Mutating an antibody Fv against a Fulvivirga acyl carrier protein

The target was an acyl carrier protein from Fulvivirga, possibly a single domain of it: MANNVDKDKIQNFIINELSALLKIDSDKIDPSIEFLNLGIDSLTGLNLMTKLENLLKMELDPIMFWNYPTIEKLSEHLSTKTSAL

The starting Fv, with heavy (H:) and light (L:) chains each numbered sequentially and target residues left unprefixed, was: VH: EVQLQESGPSLVKPSQTLSLTCSVTGDSIYPESRSWIRKFPGNKLEYMGYIAPDGGTVYHPSLKSRISITRDTSKNQYYLQLNSVTTEDTATYYCASMSGNVWGAGTTVTVSS VL: DIVLTQSPATLSVTPGDSVSLSCRASQSISYLLHWYQQKSHESPRLLIKYASTLLSGIPSRFSGSGSGTDFTLSINSVETEDFGMYFCQQGFQPPFTFGGGTKLEIK

Folding the sequences together gives this model.
């Protein structure tokens, strides 16, 4: 599967960005916990989305945070979008 | 293209459970969250809740004690259960994609003795 | 809950008039505001997502503007098929909420 490395790269990117935005250690960010339960507000989500658009060179829809509500699920989804060419 | 259609009873008695089915047909490239929305007499809309592709649910807090949204991916269906209904639950019930791009036709449910 | 207040409740116009419908949020919702039309005996129809993005197939006489708390749906030169209910909906945070609606009716 060409996308396993891409998923891990995307997941680590999200963890590092949330660590910076929330000012907490990246090893305290559990990728299996829902964004709502991590205390991530909608403005933080929009900031993260902008950074993901820059990383992936694609336009993203804010609805993805509700459709893929954990770091793990979102990273998996985004890795499949980058390989659907 | 995706199509949604609600089915279930049109009349439910107070204190009973309202159970509705949304059948999903057509092509879908990506999974997405599925919502239940209702419209009361007087044109007031309420977003009842949704179920995400991974099975996680989010419910309106006023309904959280009585509502259940579930799915059966093998049948391409998802479901609404609303327990302990009262006449104030009389409404037209819609299933819809979370994006709002696709709505079912709606089903009117009357809660009456 | 984020309350969306739509005004006016009813707007009576003649075809050809241009109109604006207001939606105000009780707190900032950024640009995460959507507009729906619902005609009699029909399901809601998404017109505009994210304050200003017109959906494919929606006539260009419809437009949306605003961010934060104040949002506007504009219809240039109302046509007879435009009469009906208009609802705003916020997608900023659960519980997602709708405004009370504006009825656009023929004068």
């Amino acid at each position: 599967m060409a996308n396993n490395v891409d998923k891990d790269k995307i997941q680590n990117f999200i963890i590092n960005e949330l660590s910076a935005l929330l000012k907490i250690d990246s090893d305290k960010i559990d990728p299996s916990i829902e964004f709502l339960n991590l205390g991530i507000d909608s403005l933080t989500g929009l900031n993260l989305m902008t950074k993901l658009e820059n990383l992936l060179k694609m336009e993203l829809d804010p609805i993805m945070f509700w459709n893929y509500p954990t770091i793990e699920k979102l990273s998996e989804h985004l890795s499949t979008k980058t390989s659907a060419l | 293209e995706v199509q949604l259609q609600e089915s279930g009873p049109s009349l439910v008695k107070p204190s009973q459970t309202l159970s509705l089915t949304c059948s999903v047909t057509g092509d879908s490239i990506y999974p997405e969250s599925r919502s239940w929305i209702r419209k009361f007499p007087g044109n007031k809309l309420e977003y009842m809740g949704y179920i995400a592709p991974d099975g996680g649910t989010v419910y309106h807090p006023s309904l959280k004690s009585r509502i259940s949204i579930t799915r059966d991916t093998s049948k391409n269906q998802y479901y609404l259960q609303l327990n302990s209904v009262t006449t104030e639950d009389t409404a037209t019930y819609y299933c819809a994609s979370m994006s709002g791009n696709v709505w079912g036709a709606g089903t009117t449910v009357t809660v009456s003795s | 809950d984020i309350v969306l207040t739509q005004s006016p409740a009813t707007l009576s116009v003649t075809p050809g008039d241009s109109v604006s419908l207001s939606c105000r949020a009780s707190q900032s919702i950024s640009y995460l505001l959507h507009w729906y039309q619902q005609k009699s005996h029909e399901s809601p129809r998404l017109l505009i997502k994210y304050a200003s993005t017109l959906l494919s197939g929606i006539p260009s006489r419809f437009s949306g503007s605003g961010s934060g708390t104040d949002f506007t749906l504009s219809i240039n030169s109302v046509e007879t098929e435009d009469f009906g209910m208009y609802f705003c909906q916020q997608g900023f945070q659960p519980p997602f909420t709708f405004g009370g609606g504006t009825k656009l009716e023929i004068k």

Every structure and every effect on binding here was a computed prediction, not a measurement.

Trial 1. We began with L:p.Gln93Glu, in CDR-L3, where the glutamine only grazed the target's Ser42. Applied to the starting design, our first reference, this mutation was predicted to be highly detrimental to binding. The variant could not be placed reliably on the target, and so faint an original contact did not explain why.

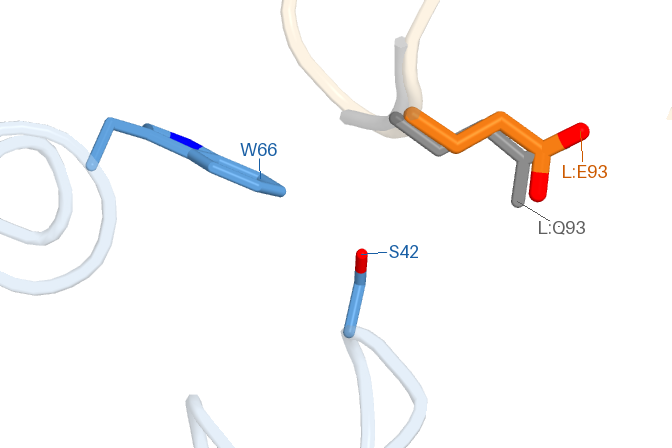
L:p.Gln93Glu overlaid on the reference pose near Ser42 and Trp66, with the old side chain gray, the new one orange and target residues blue. Dashes in these pictures mark polar contacts in a single prediction; the text counts only contacts that most of the models share.

Trial 2. Next came H:p.Asp54Val, H:p.Ser99Met, L:p.Tyr50Ile and L:p.Phe92Tyr together. H:Asp54 had rested against Pro69, and H:Ser99 had brushed Ile63. L:Tyr50 had hydrogen-bonded to Asp61 and packed against it and Pro62, while L:Phe92 had covered Ser42 and Leu43, its backbone bonding to Ser42. The variant showed much poorer predicted binding, with no trustworthy pose. Isoleucine cannot replace the tyrosine's hydrogen bond, but any of the four mutations could have been responsible.

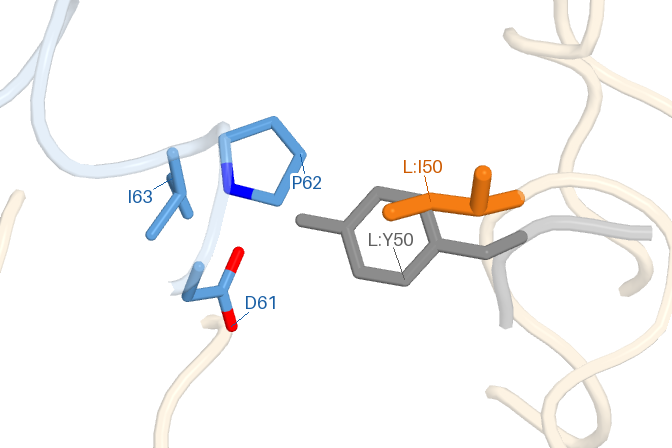
L:p.Tyr50Ile overlaid on the reference pose near Asp61, Pro62 and Ile63.

Trial 3. H:p.Ser33Gly removed a CDR-H1 side chain that hydrogen-bonded to Asn67, as its backbone also did. When we examined predicted binding, the result was a large loss relative to the reference. No dependable pose emerged. Losing the hydroxyl, and perhaps loosening the backbone, probably cost the binder a polar anchor.

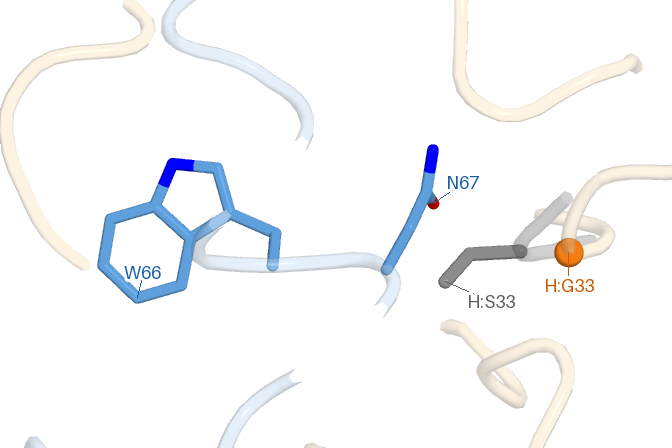
H:p.Ser33Gly overlaid on the reference pose near Trp66 and Asn67.

Trial 4. Here H:p.Ser99Asp joined L:p.Phe92Tyr, L:p.Pro94Tyr and L:p.Phe96Leu. The serine had skimmed Ile63, L:Phe92 had met Ser42 and Leu43, and L:Pro94 and L:Phe96 had both pressed against Trp66. With these mutations, the binder was expected to bind far worse. Its placement was uncertain. Reshaping two of the tryptophan's partners at once may have spoiled the fit, though neither change was tested alone.

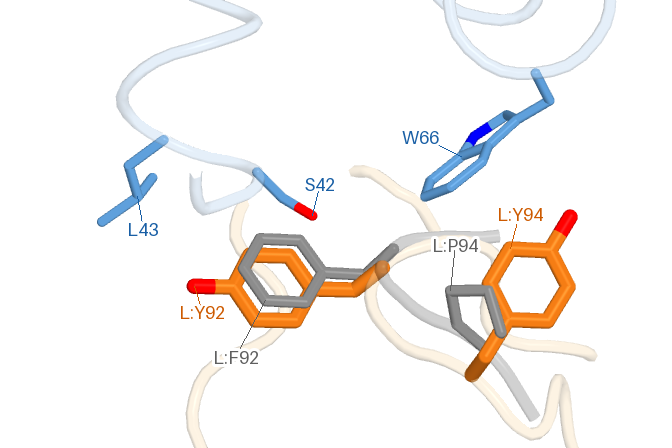
L:p.Phe92Tyr and L:p.Pro94Tyr overlaid on the reference pose near Ser42, Leu43 and Trp66.

Trial 5. We then combined L:p.Tyr31Glu, L:p.Gly91Ala, L:p.Phe92Val and L:p.Phe96Ile. Originally, L:Tyr31 lay against Pro62, L:Gly91 just reached Trp66, L:Phe92 covered Ser42 and Leu43, and L:Phe96 packed against Trp66. This set was predicted to be severely detrimental to binding, and gave no reliable pose. Three aromatic rings had gone, plausibly stripping away too much nonpolar surface.

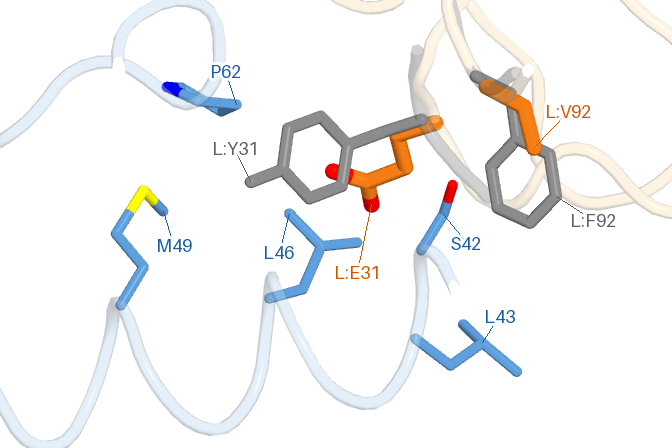
L:p.Phe92Val and L:p.Tyr31Glu overlaid on the reference pose near Ser42, Leu43, Leu46 and Pro62.

Trial 6. H:p.Pro53Leu replaced a CDR-H2 proline that sat against Asn67. The variant showed far poorer modelled binding, and its position on the target was unresolved. Proline is compact and restrains the backbone, so leucine may have crowded the site or relaxed the loop.

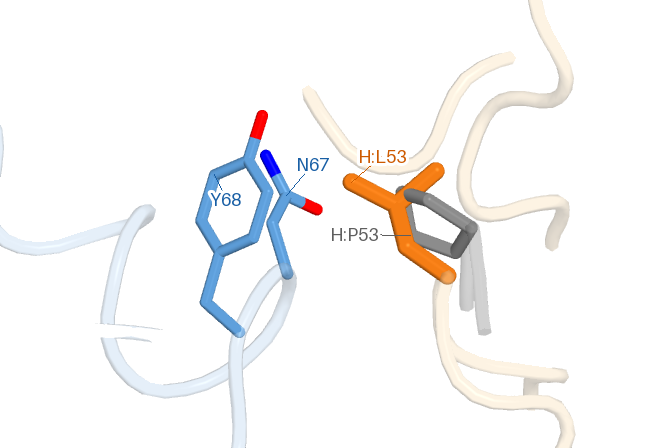
H:p.Pro53Leu near Asn67 and Tyr68.

Trial 7. In CDR-H3, H:p.Met98Val shortened a side chain that spanned Ile63 and Trp66. For predicted binding, the result was a loss relative to the reference. Valine kept Ile63 but no longer reached Trp66, which suggested that methionine's length and flexibility suited this hydrophobic patch.

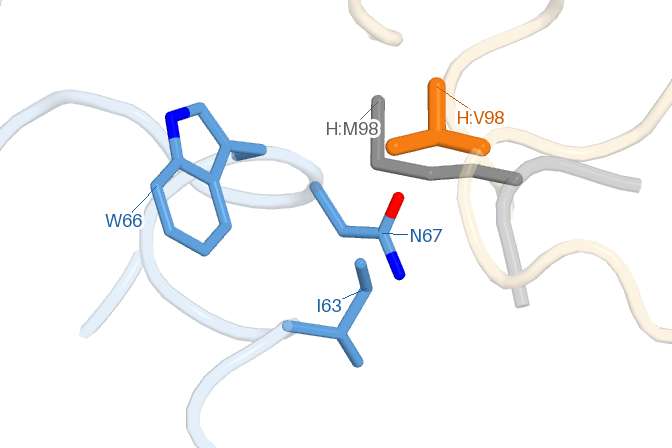
H:p.Met98Val near Ile63, Trp66 and Asn67.

Trial 8. H:p.Pro53Phe returned us to the proline lying against Asn67. With this mutation, the binder was expected to bind much worse. Again no credible pose appeared. Two larger hydrophobic residues had now fared alike, pointing to a need for proline's small size or rigidity.

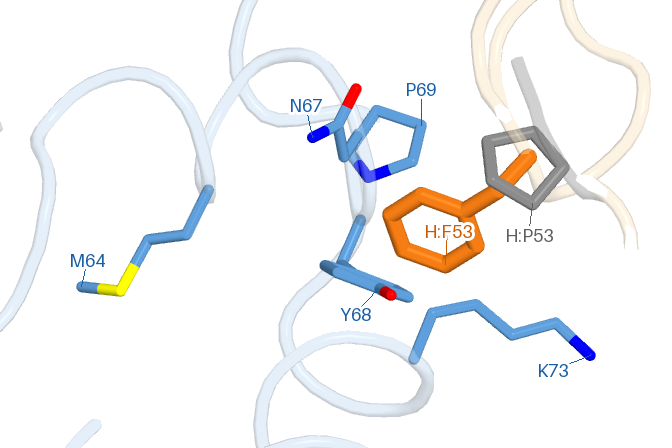
H:p.Pro53Phe overlaid on the reference pose near Asn67, Tyr68 and Pro69.

Trial 9. H:p.Pro31Met changed a CDR-H1 residue whose backbone hydrogen-bonded to Tyr68. It was predicted to be roughly neutral for binding, so the reference stayed. Methionine merely brushed Tyr68, while H:Asp54 picked up packing against Lys73. Either the backbone bond mattered little or the new contact offset its loss.

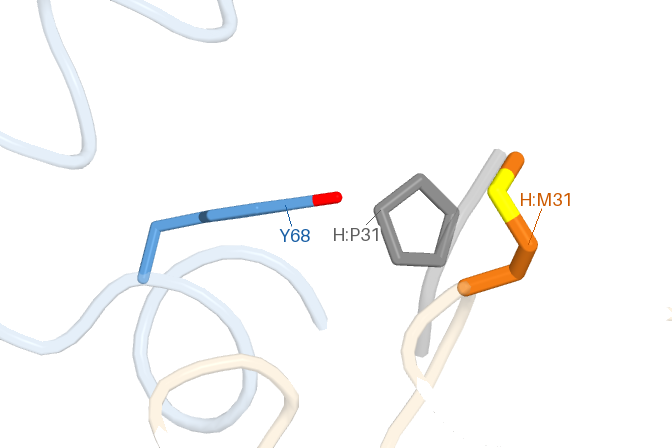
H:p.Pro31Met near Tyr68.

Trial 10. In CDR-L1, L:p.Ser30Val replaced a serine that scarcely met Leu46. The variant showed better predicted binding and became the reference. Valine now packed against Leu46, and the likely reason for the gain was simple: a small nonpolar side chain suited that leucine better than a hydroxyl did.

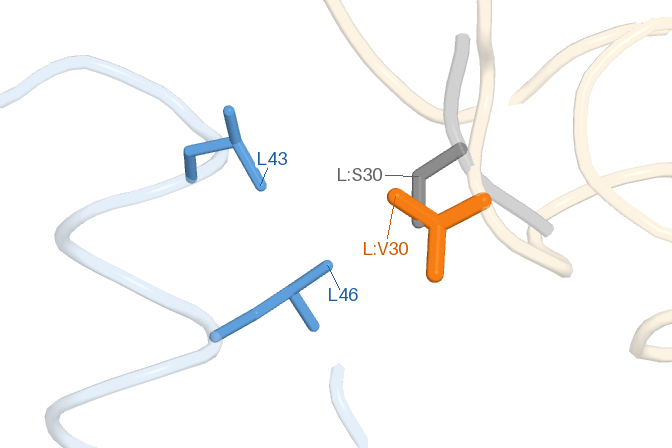
L:p.Ser30Val near Leu43 and Leu46.

Trial 11. Onto that design went H:p.Tyr50Leu, H:p.Ala52Asp, L:p.Gly91Trp and L:p.Pro94Met. H:Tyr50 had grazed Leu36 and Trp66, H:Ala52 had packed against Pro69, L:Gly91 had skimmed Trp66, and L:Pro94 had leaned on it. The computed result was approximate parity with the reference, and the set was dropped. H:Leu50 packed against Trp66, H:Asp52 kept Pro69, L:Trp91 brushed Ser42, and L:Met94 made no lasting contact. H:Asp54 left Pro69 and the like-charged Glu34 for a salt bridge with Lys73, and L:Tyr31 moved from Pro62 to Leu46. Gains and losses may have cancelled.

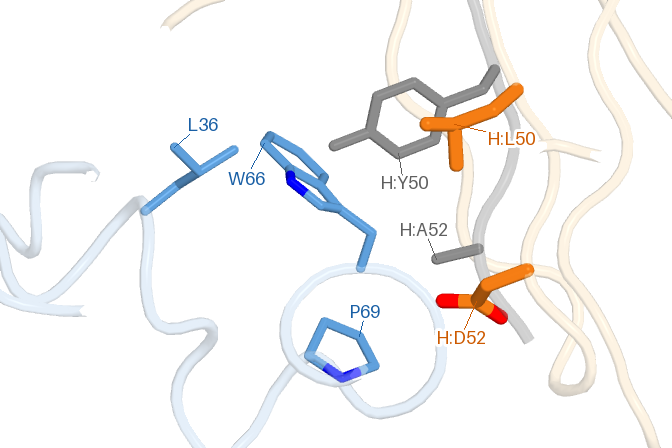
H:p.Ala52Asp and H:p.Tyr50Leu near Leu36, Trp66 and Pro69.

Trial 12. H:p.Ala52Ile enlarged the CDR-H2 alanine that rested on Pro69. With it, the binder was expected to bind worse. Isoleucine touched both Asn67 and Pro69, and L:Tyr31 gained Leu46. However, H:Pro53 lost Asn67, and H:Ser33 lost its backbone bond to Asn67 and a bond to the Trp66 backbone. The bulky, branched side chain probably displaced its neighbours.

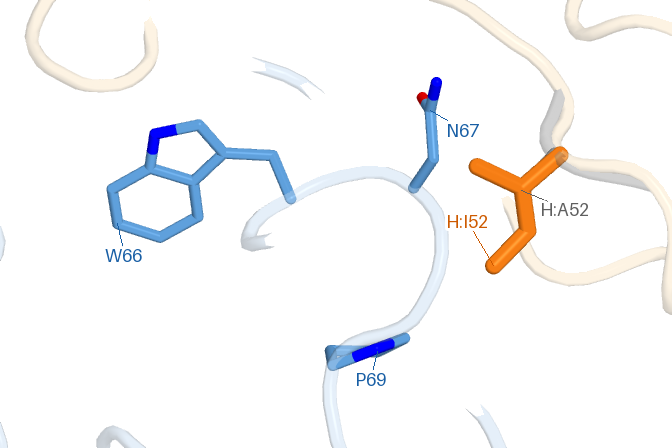
H:p.Ala52Ile near Trp66, Asn67 and Pro69, with the old binder overlaid on the new pose.

Trial 13. L:p.Gly91Leu added a side chain where CDR-L3 had only skimmed Trp66. This was predicted to be beneficial for binding, and it became the reference. Yet leucine hardly touched Trp66 either. H:Asp54 gained packing against Lys73, L:Tyr31 traded Pro62 for Leu46, and H:Ser33 lost its bond to the Trp66 backbone. These shifts did not clearly explain the gain; leucine may have steadied the loop.

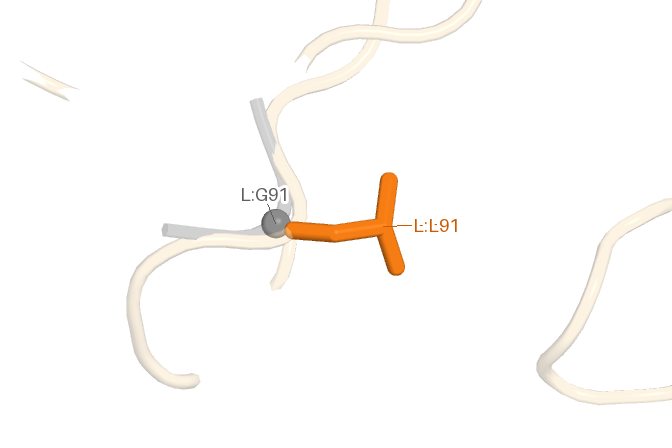
L:p.Gly91Leu, with no target residue close enough to be drawn.

Trial 14. We revisited L:p.Gln93Glu, with the glutamine now grazing Trp66. The variant showed essentially unchanged predicted binding and was not kept. Glutamate made the same faint contact. The contrast with trial 1 suggested that this mutation's effect depended on the surrounding residues.

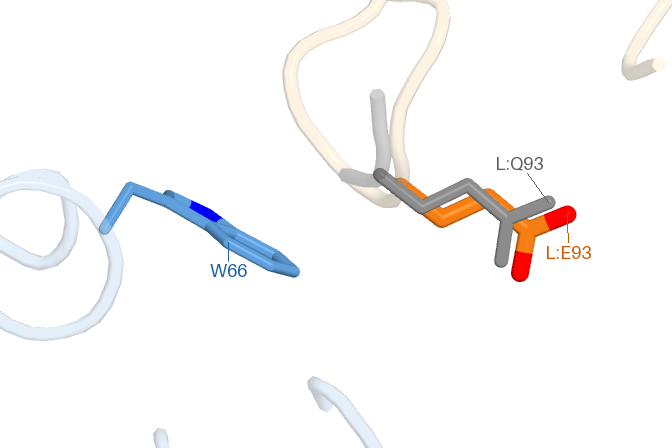
L:p.Gln93Glu near Trp66.

Trial 15. L:p.Gln93Glu then came with H:p.Glu32Asp, H:p.Asp54Gly and H:p.Ser99Asn. The glutamine had grazed Trp66, H:Glu32 had brushed Ile63 and Asn67, H:Asp54 had packed and formed a salt bridge with Lys73, and H:Ser99 had skimmed Ile63. For predicted binding, the result was a gain, and all four entered the reference. L:Glu93 now hydrogen-bonded to Ser42 and packed against Trp66. H:Asp32 and H:Gly54 made no steady contact, and H:Asn99 brushed Asp61. H:Ala52 and H:Met98 gained Asn67, and L:Phe92 gained Leu43, while H:Met98 lost Trp66 and the backbone bonds of H:Pro31 and H:Ser33 disappeared. Since the glutamate alone had been neutral, the heavy-chain changes probably helped reseat the interface, but no single mutation could be credited.

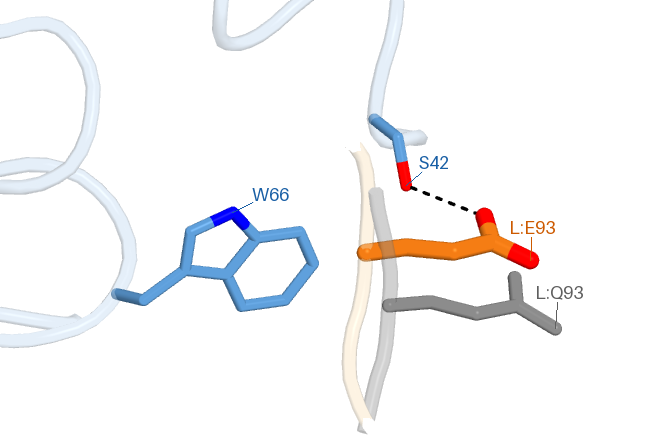
L:p.Gln93Glu near Ser42 and Trp66.

Trial 16. H:p.Tyr50Phe removed the hydroxyl from a CDR-H2 tyrosine that lightly touched Trp66. With this mutation, the binder was expected to bind worse. Phenylalanine touched Trp66 just as lightly, so the contacts offered no explanation. The hydroxyl may have played an indirect role in this design.

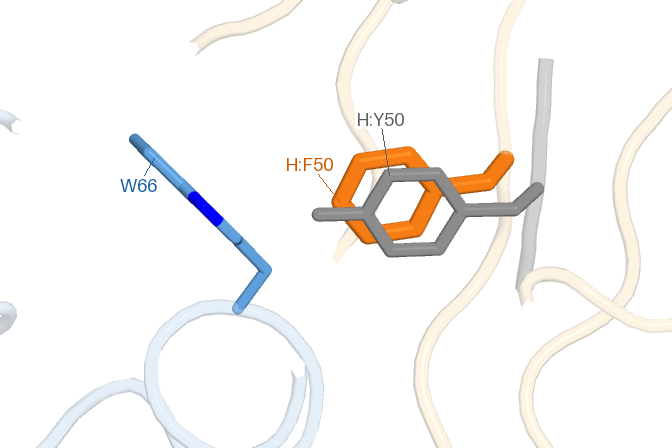
H:p.Tyr50Phe near Trp66.

Trial 17. H:p.Tyr50Ile replaced the same tyrosine at the edge of Trp66. It was predicted to be strongly detrimental to binding. The binder adopted a different pose, with isoleucine grazing Leu46. Tyrosine may have supported the binding surface here, although leucine had been tolerated among the other mutations of trial 11.

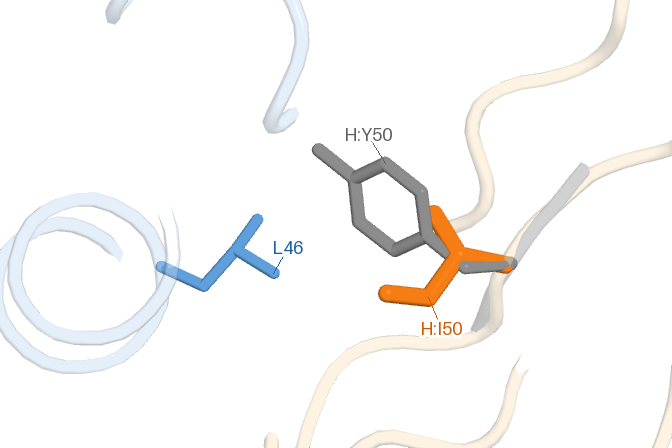
H:p.Tyr50Ile near Leu46, with the old binder overlaid on the new pose.

The best design was therefore that of trial 15, carrying L:p.Ser30Val, L:p.Gly91Leu, L:p.Gln93Glu, H:p.Glu32Asp, H:p.Asp54Gly and H:p.Ser99Asn. It had a confidently modelled interface and far better predicted binding than the start: VH: EVQLQESGPSLVKPSQTLSLTCSVTGDSIYPDSRSWIRKFPGNKLEYMGYIAPGGGTVYHPSLKSRISITRDTSKNQYYLQLNSVTTEDTATYYCASMNGNVWGAGTTVTVSS VL: DIVLTQSPATLSVTPGDSVSLSCRASQSIVYLLHWYQQKSHESPRLLIKYASTLLSGIPSRFSGSGSGTDFTLSINSVETEDFGMYFCQQLFEPPFTFGGGTKLEIK

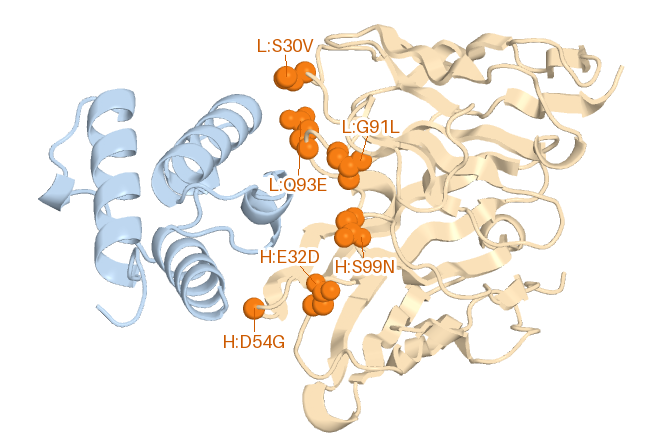
The whole final complex, with the target pale blue, the binder pale orange and side chains differing from the start as orange spheres.

So what did this target want? The predictions favored nonpolar cover for its helical patch: L:Val30, L:Tyr31 and L:Leu32 on Leu46, L:Phe92 on Leu43, L:Pro94 and L:Phe96 on Trp66, and the long H:Met98 on Ile63. They also favored L:Leu91, despite little direct contact. Around that patch sat hydrogen bonds from H:Ser33 to Asn67, L:Tyr50 to Asp61 and, only in the right setting, L:Glu93 to Ser42. Beside Asn67, compact H:Ala52 and H:Pro53 were preferred, while the salt bridge to Lys73 appeared dispensable.

The predictions argued against bulky hydrophobic residues at H:52 or H:53, removing the H:Ser33 hydroxyl, shortening H:Met98, exchanging H:Tyr50 for phenylalanine or isoleucine, and replacing several light-chain aromatics at once.